Design review of an antibody Fv against a Periweissella KH domain-containing protein

The target was a KH domain-containing protein from Periweissella, or possibly one domain of it: MNEEALKNLVCTIIKPLITKPNVMTVTLTESAANISCIVSVDSSDLGKLIGYGGTTIHAIRELIFSAHLSAGKKVYIEIEALKK

The starting antibody Fv had these heavy-chain and light-chain sequences: VH: EVQLVESGAEVKKPGASVKVSCKASGYTFKYSFMHWVRQAPGQRLEWMGWISPEFGYTKYSQKFQDRVTITRDTSASTAYMELSSLRSEDTAIYYCARARVRIHLSPDAWIIFRIAYWGQGTLVTVSS VL: QSALTQPASVSGSPGQSITISCTGTSSDVGLIDFVSWFQQHPGKAPKLMLYDASKRPSGVSSRFSGSKSGNTASLTISGLQAEDEADYYCSSDLIDWESVFGGGTKLTVL

Predicted complex (target, then binder):
Amino acid sequence: MNEEALKNLVCTIIKPLITKPNVMTVTLTESAANISCIVSVDSSDLGKLIGYGGTTIHAIRELIFSAHLSAGKKVYIEIEALKK
Amino acid sequence: EVQLVESGAEVKKPGASVKVSCKASGYTFKYSFMHWVRQAPGQRLEWMGWISPEFGYTKYSQKFQDRVTITRDTSASTAYMELSSLRSEDTAIYYCARARVRIHLSPDAWIIFRIAYWGQGTLVTVSS
Amino acid sequence: QSALTQPASVSGSPGQSITISCTGTSSDVGLIDFVSWFQQHPGKAPKLMLYDASKRPSGVSSRFSGSKSGNTASLTISGLQAEDEADYYCSSDLIDWESVFGGGTKLTVL
Repeated sequence: MNEEALKNLVCTIIKPLITKPNVMTVTLTESAANISCIVSVDSSDLGKLIGYGGTTIHAIRELIFSAHLSAGKKVYIEIEALKK
Repeated sequence: EVQLVESGAEVKKPGASVKVSCKASGYTFKYSFMHWVRQAPGQRLEWMGWISPEFGYTKYSQKFQDRVTITRDTSASTAYMELSSLRSEDTAIYYCARARVRIHLSPDAWIIFRIAYWGQGTLVTVSS
Repeated sequence: QSALTQPASVSGSPGQSITISCTGTSSDVGLIDFVSWFQQHPGKAPKLMLYDASKRPSGVSSRFSGSKSGNTASLTISGLQAEDEADYYCSSDLIDWESVFGGGTKLTVL
């Protein structure tokens, strides 16, 4: 899976679950061993992505990491609130 | 400028309940998690649970889940921890602590709390 | 449930460097990258000294540094001062959304 495809997967899963999708950003960084995907959302949406008892974020994790993300590197996805 | 101000010290008898309050200021209360952590005299810090104030979601330590209730009043920017069926071994300082949350998704892990701001602590003494 | 293991005590003289370890179980591998360190003086609330194993919050002296190797995180205090005498705790989150603290290390400055 290439960089654009990973961004599209993350956006497709997350955007329908949040109330302010138009301020969401996705940034990829790549090293020899890792791919880091940093997702920024509005602070009001972070709890919605977690969900009751963590059920929503568990489902998001399962969907993303069931895909063939990269054959040789570890993929990390960080979701954080937008800074002030 | 972040401040967490806890209610005053309490003395309780075995079998009673205690409810400690934690009033927050200097940040948007409903969007940060609040943790409760206790420390008995000479003992380690012991996590009790957290609340997401926006939705009222809670997670409790297995040790305390039958006796602890964590609640909040978002209009008052205040979290509460209630511990029931008190025993002498519940004598401790009870802290509230604000945590910023970062969702870290990997095959092995998924949430990171950064506990950075603590209340002053509330001494609860349980004695007959 | 997994525990974080710390030595019960360490000591050092003023001006020396000391290191406090925080070791997880094999089930905690990978979570050691996100260890926080807290300093607690008697009668005071804990203070965050390091997060993500090695990052310092604003206002924390560069004398406090952190590292990790395998399943162990380490807090190093260089140029030891009398005011550094305190209890030190590591913490990490577990897979099941819980927080866990190490047993604490009493630092004595001789």

Residues are numbered sequentially along each chain, without a standard antibody scheme. All structures and binding effects here are computed estimates, which only experiments could confirm.

The site spanned the target's helices around Ile50 and Arg61, the loop from Gly51 to Gly54, and the strand from Val75 to Glu80. In the starting model, heavy-chain CDR-H3 lay along that strand and reached across to the helices. CDR-H1 met the target's Ser43, Ser44 and Ile50, while CDR-H2 covered Gly47, Lys48, Gly51 and Tyr52. Light-chain Trp97 rested against the target's Gly54 and Ile57. Each candidate carried one swap and was compared with the current lead, initially the starting design.

Heavy-chain V101F, in CDR-H3, left predicted binding about the same. Valine had only grazed the target's Leu46 and Ile50, whereas phenylalanine packed against Ile50. Nearby contacts shifted too: heavy-chain Trp110 moved from the target's Arg61 to Ile50, and the backbone hydrogen bond to Arg61 passed from heavy-chain Pro107 to Ala109. The ring apparently fitted without a net benefit, and the swap was not kept.

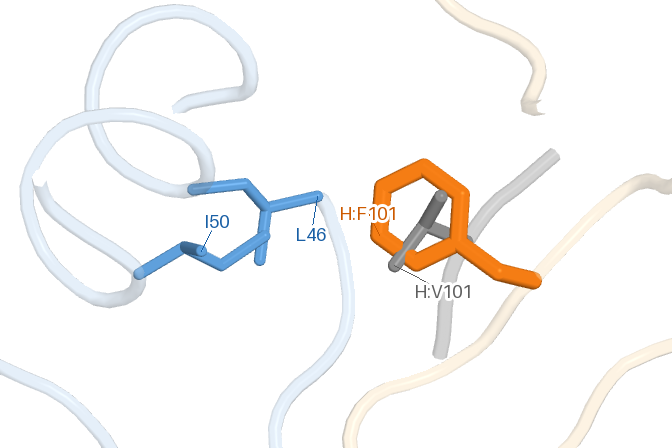
Heavy-chain V101F beside the target's Leu46 and Ile50, with the old side chain in gray, the new one in orange and target residues in blue. In every panel, a dashed line is a polar contact in that particular model; a bond that most other predictions lack is treated as absent in the text.

Heavy-chain I103D was predicted to diminish binding sharply. This CDR-H3 isoleucine had sat among the target's Leu46, Ile50, Ile57 and Ile79, with its backbone hydrogen-bonded to that of Ile79. The aspartate version could not be placed reliably on the target. Burying a carboxylate among hydrocarbon side chains is costly, which probably contributed.

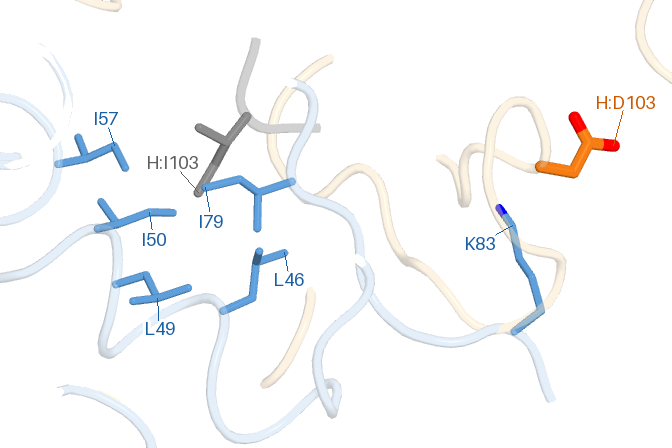
Heavy-chain I103D, overlaid on the earlier design's pose, near the target's Leu46, Ile50, Ile57 and Ile79.

For heavy-chain I103T, the predicted effect was strongly negative, and the binding arrangement was again uncertain. Threonine keeps isoleucine's branched shape near the backbone, but it is shorter and carries a hydroxyl. Branching and a neutral charge therefore seemed insufficient: this patch of the target appeared to need a larger nonpolar surface.

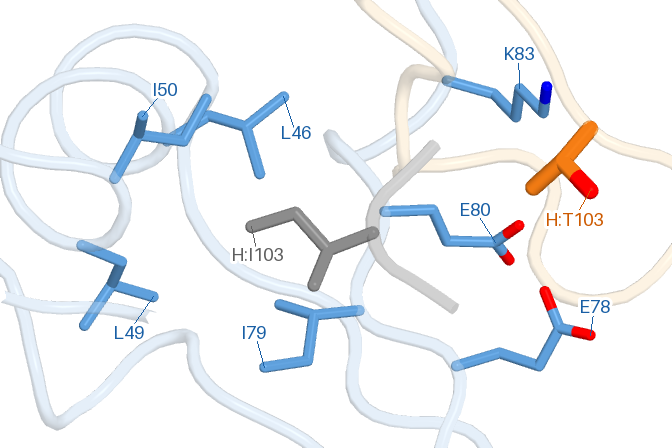
Heavy-chain I103T, overlaid on the earlier design's pose, near the target's Leu46, Ile50 and Ile79.

Heavy-chain L105P, two residues along the loop, was predicted to diminish binding severely. Leucine had packed against the target's Ile57, Arg61, Phe65 and Ile77 and shared a backbone hydrogen bond with Ile77. No dependable model of the proline complex emerged. Proline lacks leucine's reach, has no backbone NH to donate and restricts the chain's shape, so both the packing and the strand pairing may have suffered.

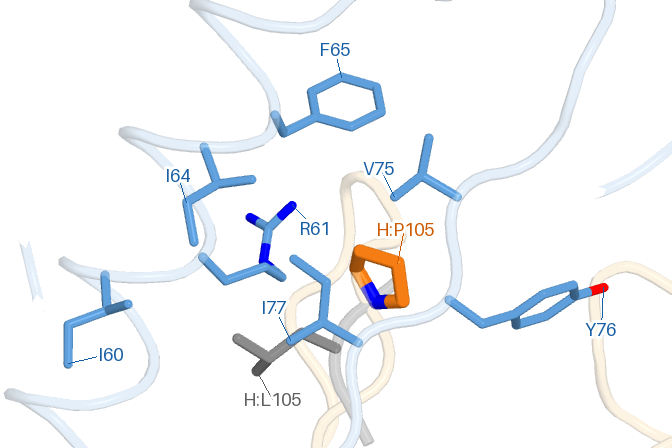
Heavy-chain L105P with the target's Arg61, Phe65, Tyr76 and Ile77.

In CDR-H1, heavy-chain Y31R had an essentially neutral predicted effect. Tyrosine had lain against the target's Ser43 and Ser44. Arginine preserved that contact and added a hydrogen bond to Ser43. This polar spot evidently did not require an aromatic ring, but the new bond brought no clear gain, and the current lead stood.

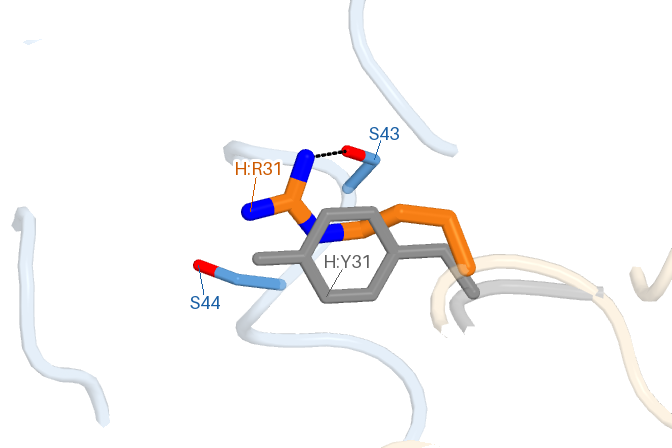
Heavy-chain Y31R next to the target's Ser43 and Ser44.

Predicted binding also changed little with heavy-chain S106R, in CDR-H3. Serine had touched the target's Tyr76 while its backbone hydrogen-bonded to Arg61. Arginine kept the Tyr76 contact but lost the bond. There seemed to be room for a long side chain here, though no advantage to it, and the swap was set aside.

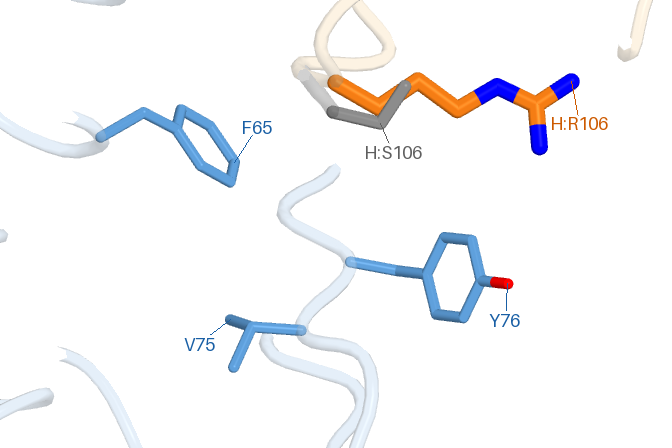
Heavy-chain S106R near the target's Phe65, Val75 and Tyr76.

The predicted effect of heavy-chain L105Q was heavily negative. Leucine's fit between the target's helix and strand gave way to a complex too uncertain to interpret. Glutamine is of broadly similar size and can make the same backbone bonds, so the likely difficulty was its polar amide among the target's Ile57, Phe65 and Ile77.

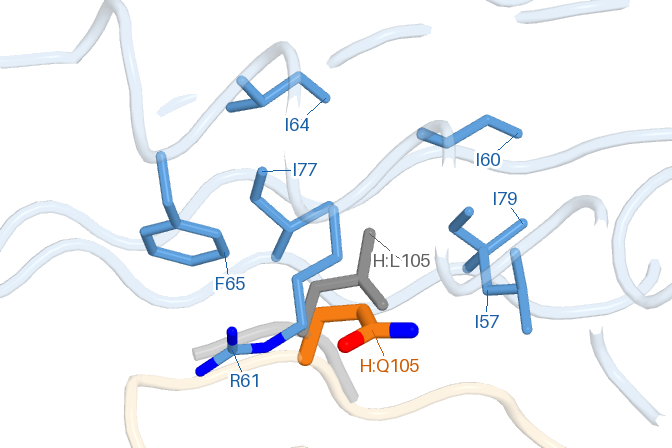
Heavy-chain L105Q among the target's Ile57, Arg61, Phe65 and Ile77.

Heavy-chain I103R was predicted to diminish binding greatly, and it yielded no trustworthy placement. Arginine has a hydrocarbon stem, but its bulky charged tip is a poor substitute for isoleucine against the target's Leu46, Ile50, Ile57 and Ile79. Together with aspartate and threonine, it suggested that the patch disfavored polar groups regardless of charge.

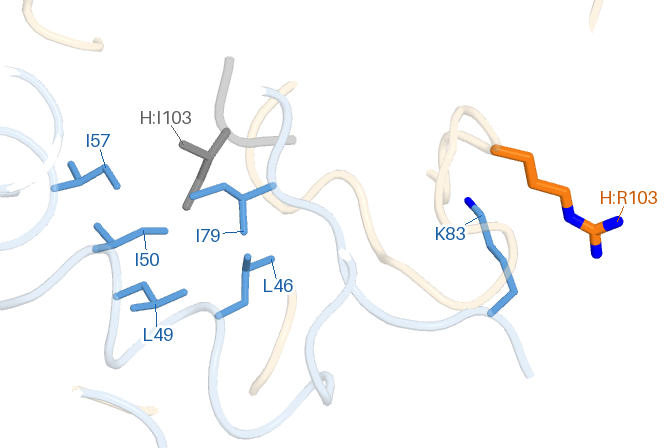
Heavy-chain I103R, overlaid on the earlier design's pose, near the target's Leu46, Ile50, Ile57 and Ile79.

With heavy-chain V101I, the predicted effect was negligible. The extra carbon turned valine's glancing approach to the target's Leu46 and Ile50 into fuller packing on both. As with phenylalanine, more nonpolar contact did not translate into a better design, perhaps because this position lay at the rim of the patch. Valine stayed.

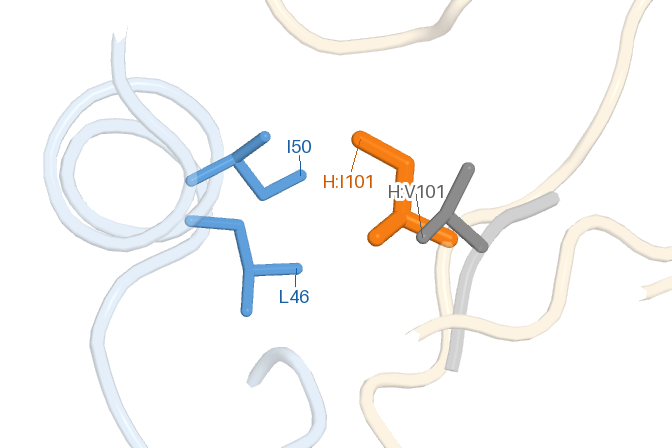
Heavy-chain V101I beside the target's Leu46 and Ile50.

Heavy-chain L105K had a large negative predicted effect. Where leucine had nestled against the target's Ile57, Phe65 and Ile77, lysine left the complex without a credible arrangement. Its charge would have entered largely nonpolar surroundings bordered by the target's positively charged Arg61, and either feature could have worked against it.

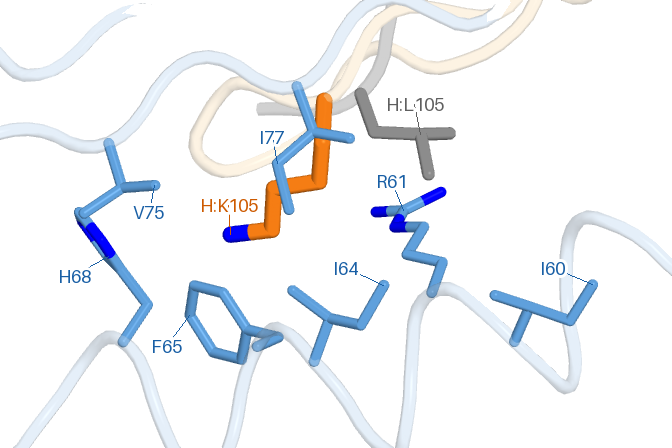
Heavy-chain L105K with the target's Arg61, Phe65, Val75 and Ile77.

Heavy-chain S106G was predicted to boost binding, and this candidate became the current lead. Glycine retained the backbone hydrogen bond to the target's Arg61 but gave up serine's contact with Tyr76, and heavy-chain Trp110 stopped packing on Arg61. Those losses did not explain the gain. Glycine can adopt backbone angles that are awkward for both serine and arginine, so it may have let the loop turn more comfortably after heavy-chain Leu105.

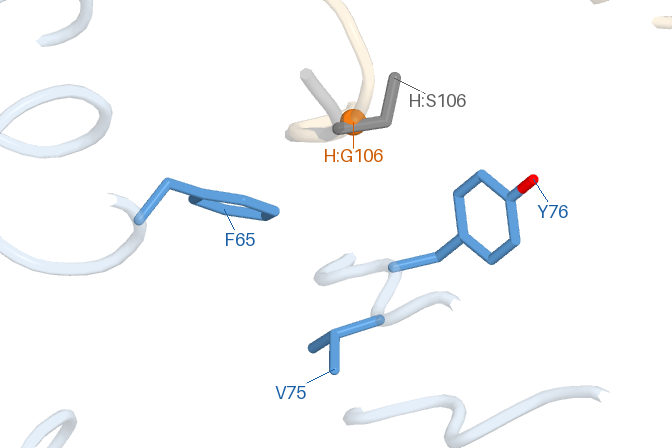
Heavy-chain S106G near the target's Phe65, Val75 and Tyr76.

Added to that design, heavy-chain Y31D had a positive predicted effect, and the current lead now carried both S106G and Y31D. Aspartate packed against the target's Ser43 and hydrogen-bonded to it, without tyrosine's Ser44 contact. Heavy-chain Phe33 and Tyr57 both gained contact with the target's Gly47. There were apparent costs, since the aspartate sat near the target's like-charged Asp42 and heavy-chain Arg102 lost its salt bridge to the target's Glu78. Arginine had also bonded to Ser43 without benefit, so that bond alone was an unlikely explanation. The shorter side chain may instead have let the neighboring rings settle closer to the helix.

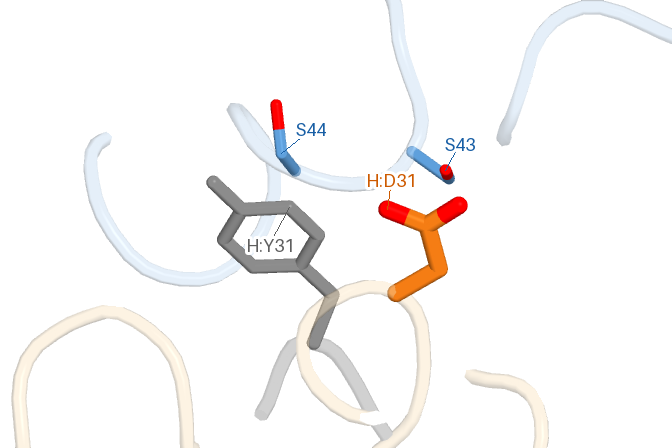
Heavy-chain Y31D next to the target's Ser43 and Ser44.

In CDR-H2, heavy-chain F55N was predicted to diminish binding substantially. Phenylalanine had packed on the target's Lys48, while asparagine only brushed Gly47 and Lys48. Heavy-chain Tyr57 also lost its contact with Gly47. The salt bridge from heavy-chain Arg102 to the target's Glu78 returned and the like-charge pairing at the target's Asp42 disappeared, yet these did not compensate. A broad ring against lysine's long side chain appeared to matter more.

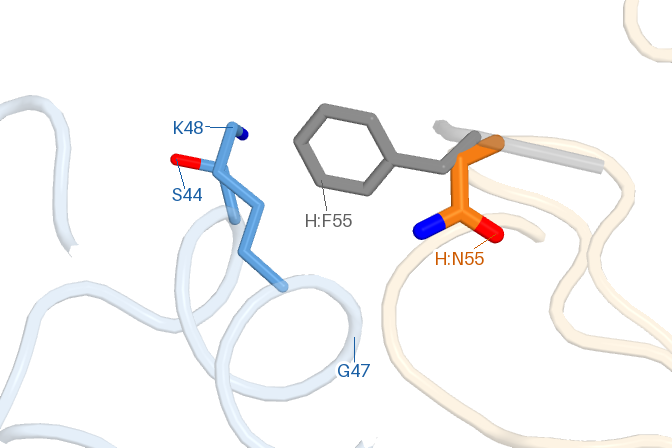
Heavy-chain F55N with the target's Ser44, Gly47 and Lys48.

Heavy-chain I103R, this time made on the current lead with its two swaps, had a strongly negative predicted effect. Isoleucine here had packed on the target's Ile50, Ile57 and Ile79 and paired with the Ile79 backbone. Arginine once more left the docking uncertain, suggesting that gains elsewhere could not offset a charge in this patch.

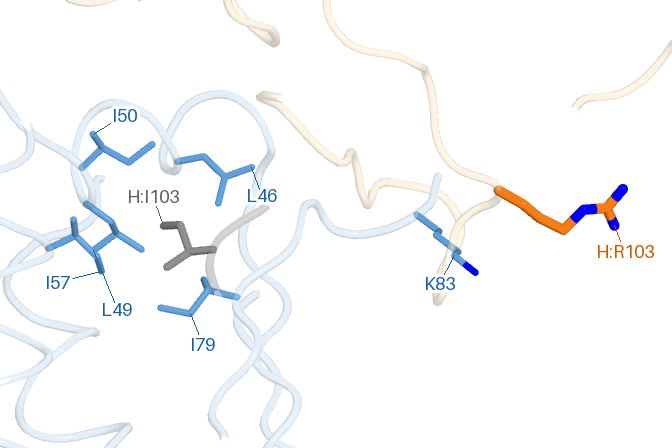
Heavy-chain I103R in the design carrying S106G and Y31D, overlaid on the earlier pose near the target's Ile50, Ile57 and Ile79.

On the same background, heavy-chain L105Q was predicted to diminish binding, though less drastically than before. Glutamine now held leucine's contacts with the target's Ile57, Arg61, Phe65 and Ile77, kept the backbone bond to Ile77 and added a hydrogen bond to Arg61. Elsewhere, heavy-chain Pro107 met the target's Tyr76, and heavy-chain Lys30 approached the target's like-charged Lys20. The extra bond probably did not repay the cost of partly burying an amide. Leucine was retained.

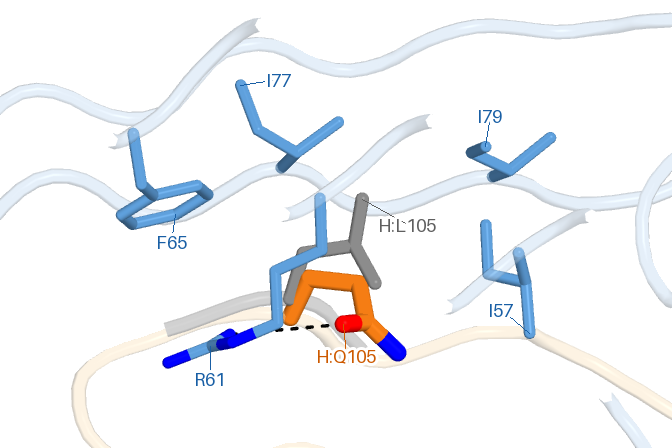
Heavy-chain L105Q in the design carrying S106G and Y31D, among the target's Ile57, Arg61, Phe65 and Ile77.

Heavy-chain P107R, in CDR-H3, made no appreciable difference to predicted binding. Proline and arginine both hydrogen-bonded to the target's Arg61 through the backbone, which may explain why such different side chains were interchangeable. Heavy-chain Lys30 gained contact with the target's Ser44, but the current lead was unchanged.

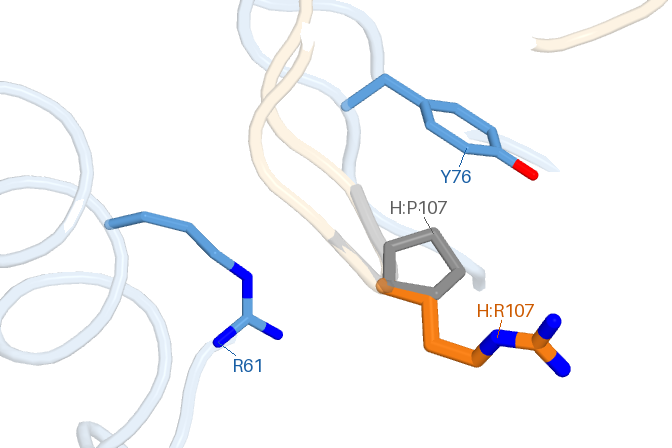
Heavy-chain P107R near the target's Arg61 and Tyr76.

For heavy-chain F33L, in CDR-H1, the predicted effect was markedly negative. Phenylalanine had covered the target's Gly47 and Ile50, but leucine scarcely reached Ile50. Heavy-chain Asp31 lost its packing on the target's Ser43, and heavy-chain Tyr57 its packing on Gly47. New contacts from heavy-chain Trp50, Val101 and Pro107 did not make up the difference. Nonpolar character alone seemed inadequate, perhaps because a flat ring better covers the helix surface that a glycine leaves exposed.

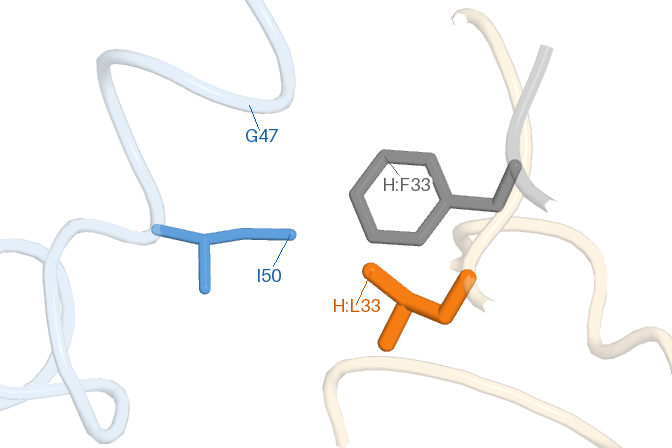
Heavy-chain F33L beside the target's Gly47 and Ile50.

The best design overall carried heavy-chain S106G and Y31D, with the light chain unchanged. Its interface was modelled with confidence, and it was predicted to bind far better than the starting design: VH: EVQLVESGAEVKKPGASVKVSCKASGYTFKDSFMHWVRQAPGQRLEWMGWISPEFGYTKYSQKFQDRVTITRDTSASTAYMELSSLRSEDTAIYYCARARVRIHLGPDAWIIFRIAYWGQGTLVTVSS VL: QSALTQPASVSGSPGQSITISCTGTSSDVGLIDFVSWFQQHPGKAPKLMLYDASKRPSGVSSRFSGSKSGNTASLTISGLQAEDEADYYCSSDLIDWESVFGGGTKLTVL

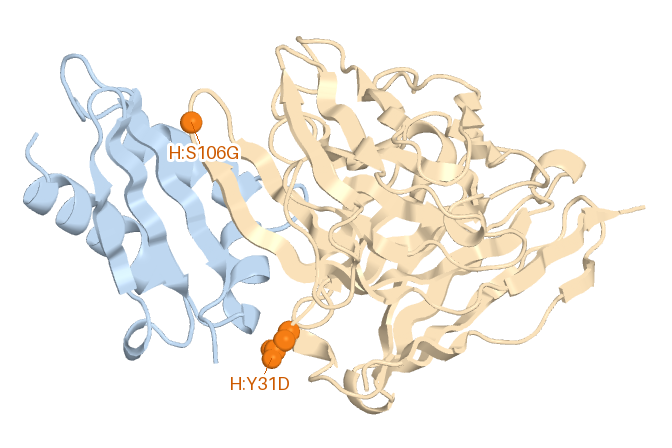
The whole final complex, with the target in pale blue, the binder in pale orange and the positions changed from the start as orange spheres.

For this target, the predictions favored a CDR-H3 that paired its backbone with the target's Ile77 and Ile79 and placed branched nonpolar side chains beside them. Heavy-chain Ile103 served the patch around the target's Ile50, Ile57 and Ile79, and heavy-chain Leu105 the one around Ile57, Phe65 and Ile77. They also favored aromatic rings at heavy-chain 33, over the target's Gly47 and Ile50, and at heavy-chain 55, against Lys48. Small residues did best at the margins, with aspartate at heavy-chain 31 by the target's Ser43 and glycine at heavy-chain 106, whose backbone bonded to Arg61.

The predictions argued against polar or charged side chains at heavy-chain 103 and 105, proline at 105, and smaller replacements for either ring. Extra bulk at heavy-chain 101 and arginine at 31, 106 or 107 were tolerated but offered nothing. Throughout, they favored preserving the nonpolar and aromatic packing over gaining a hydrogen bond or salt bridge at its expense.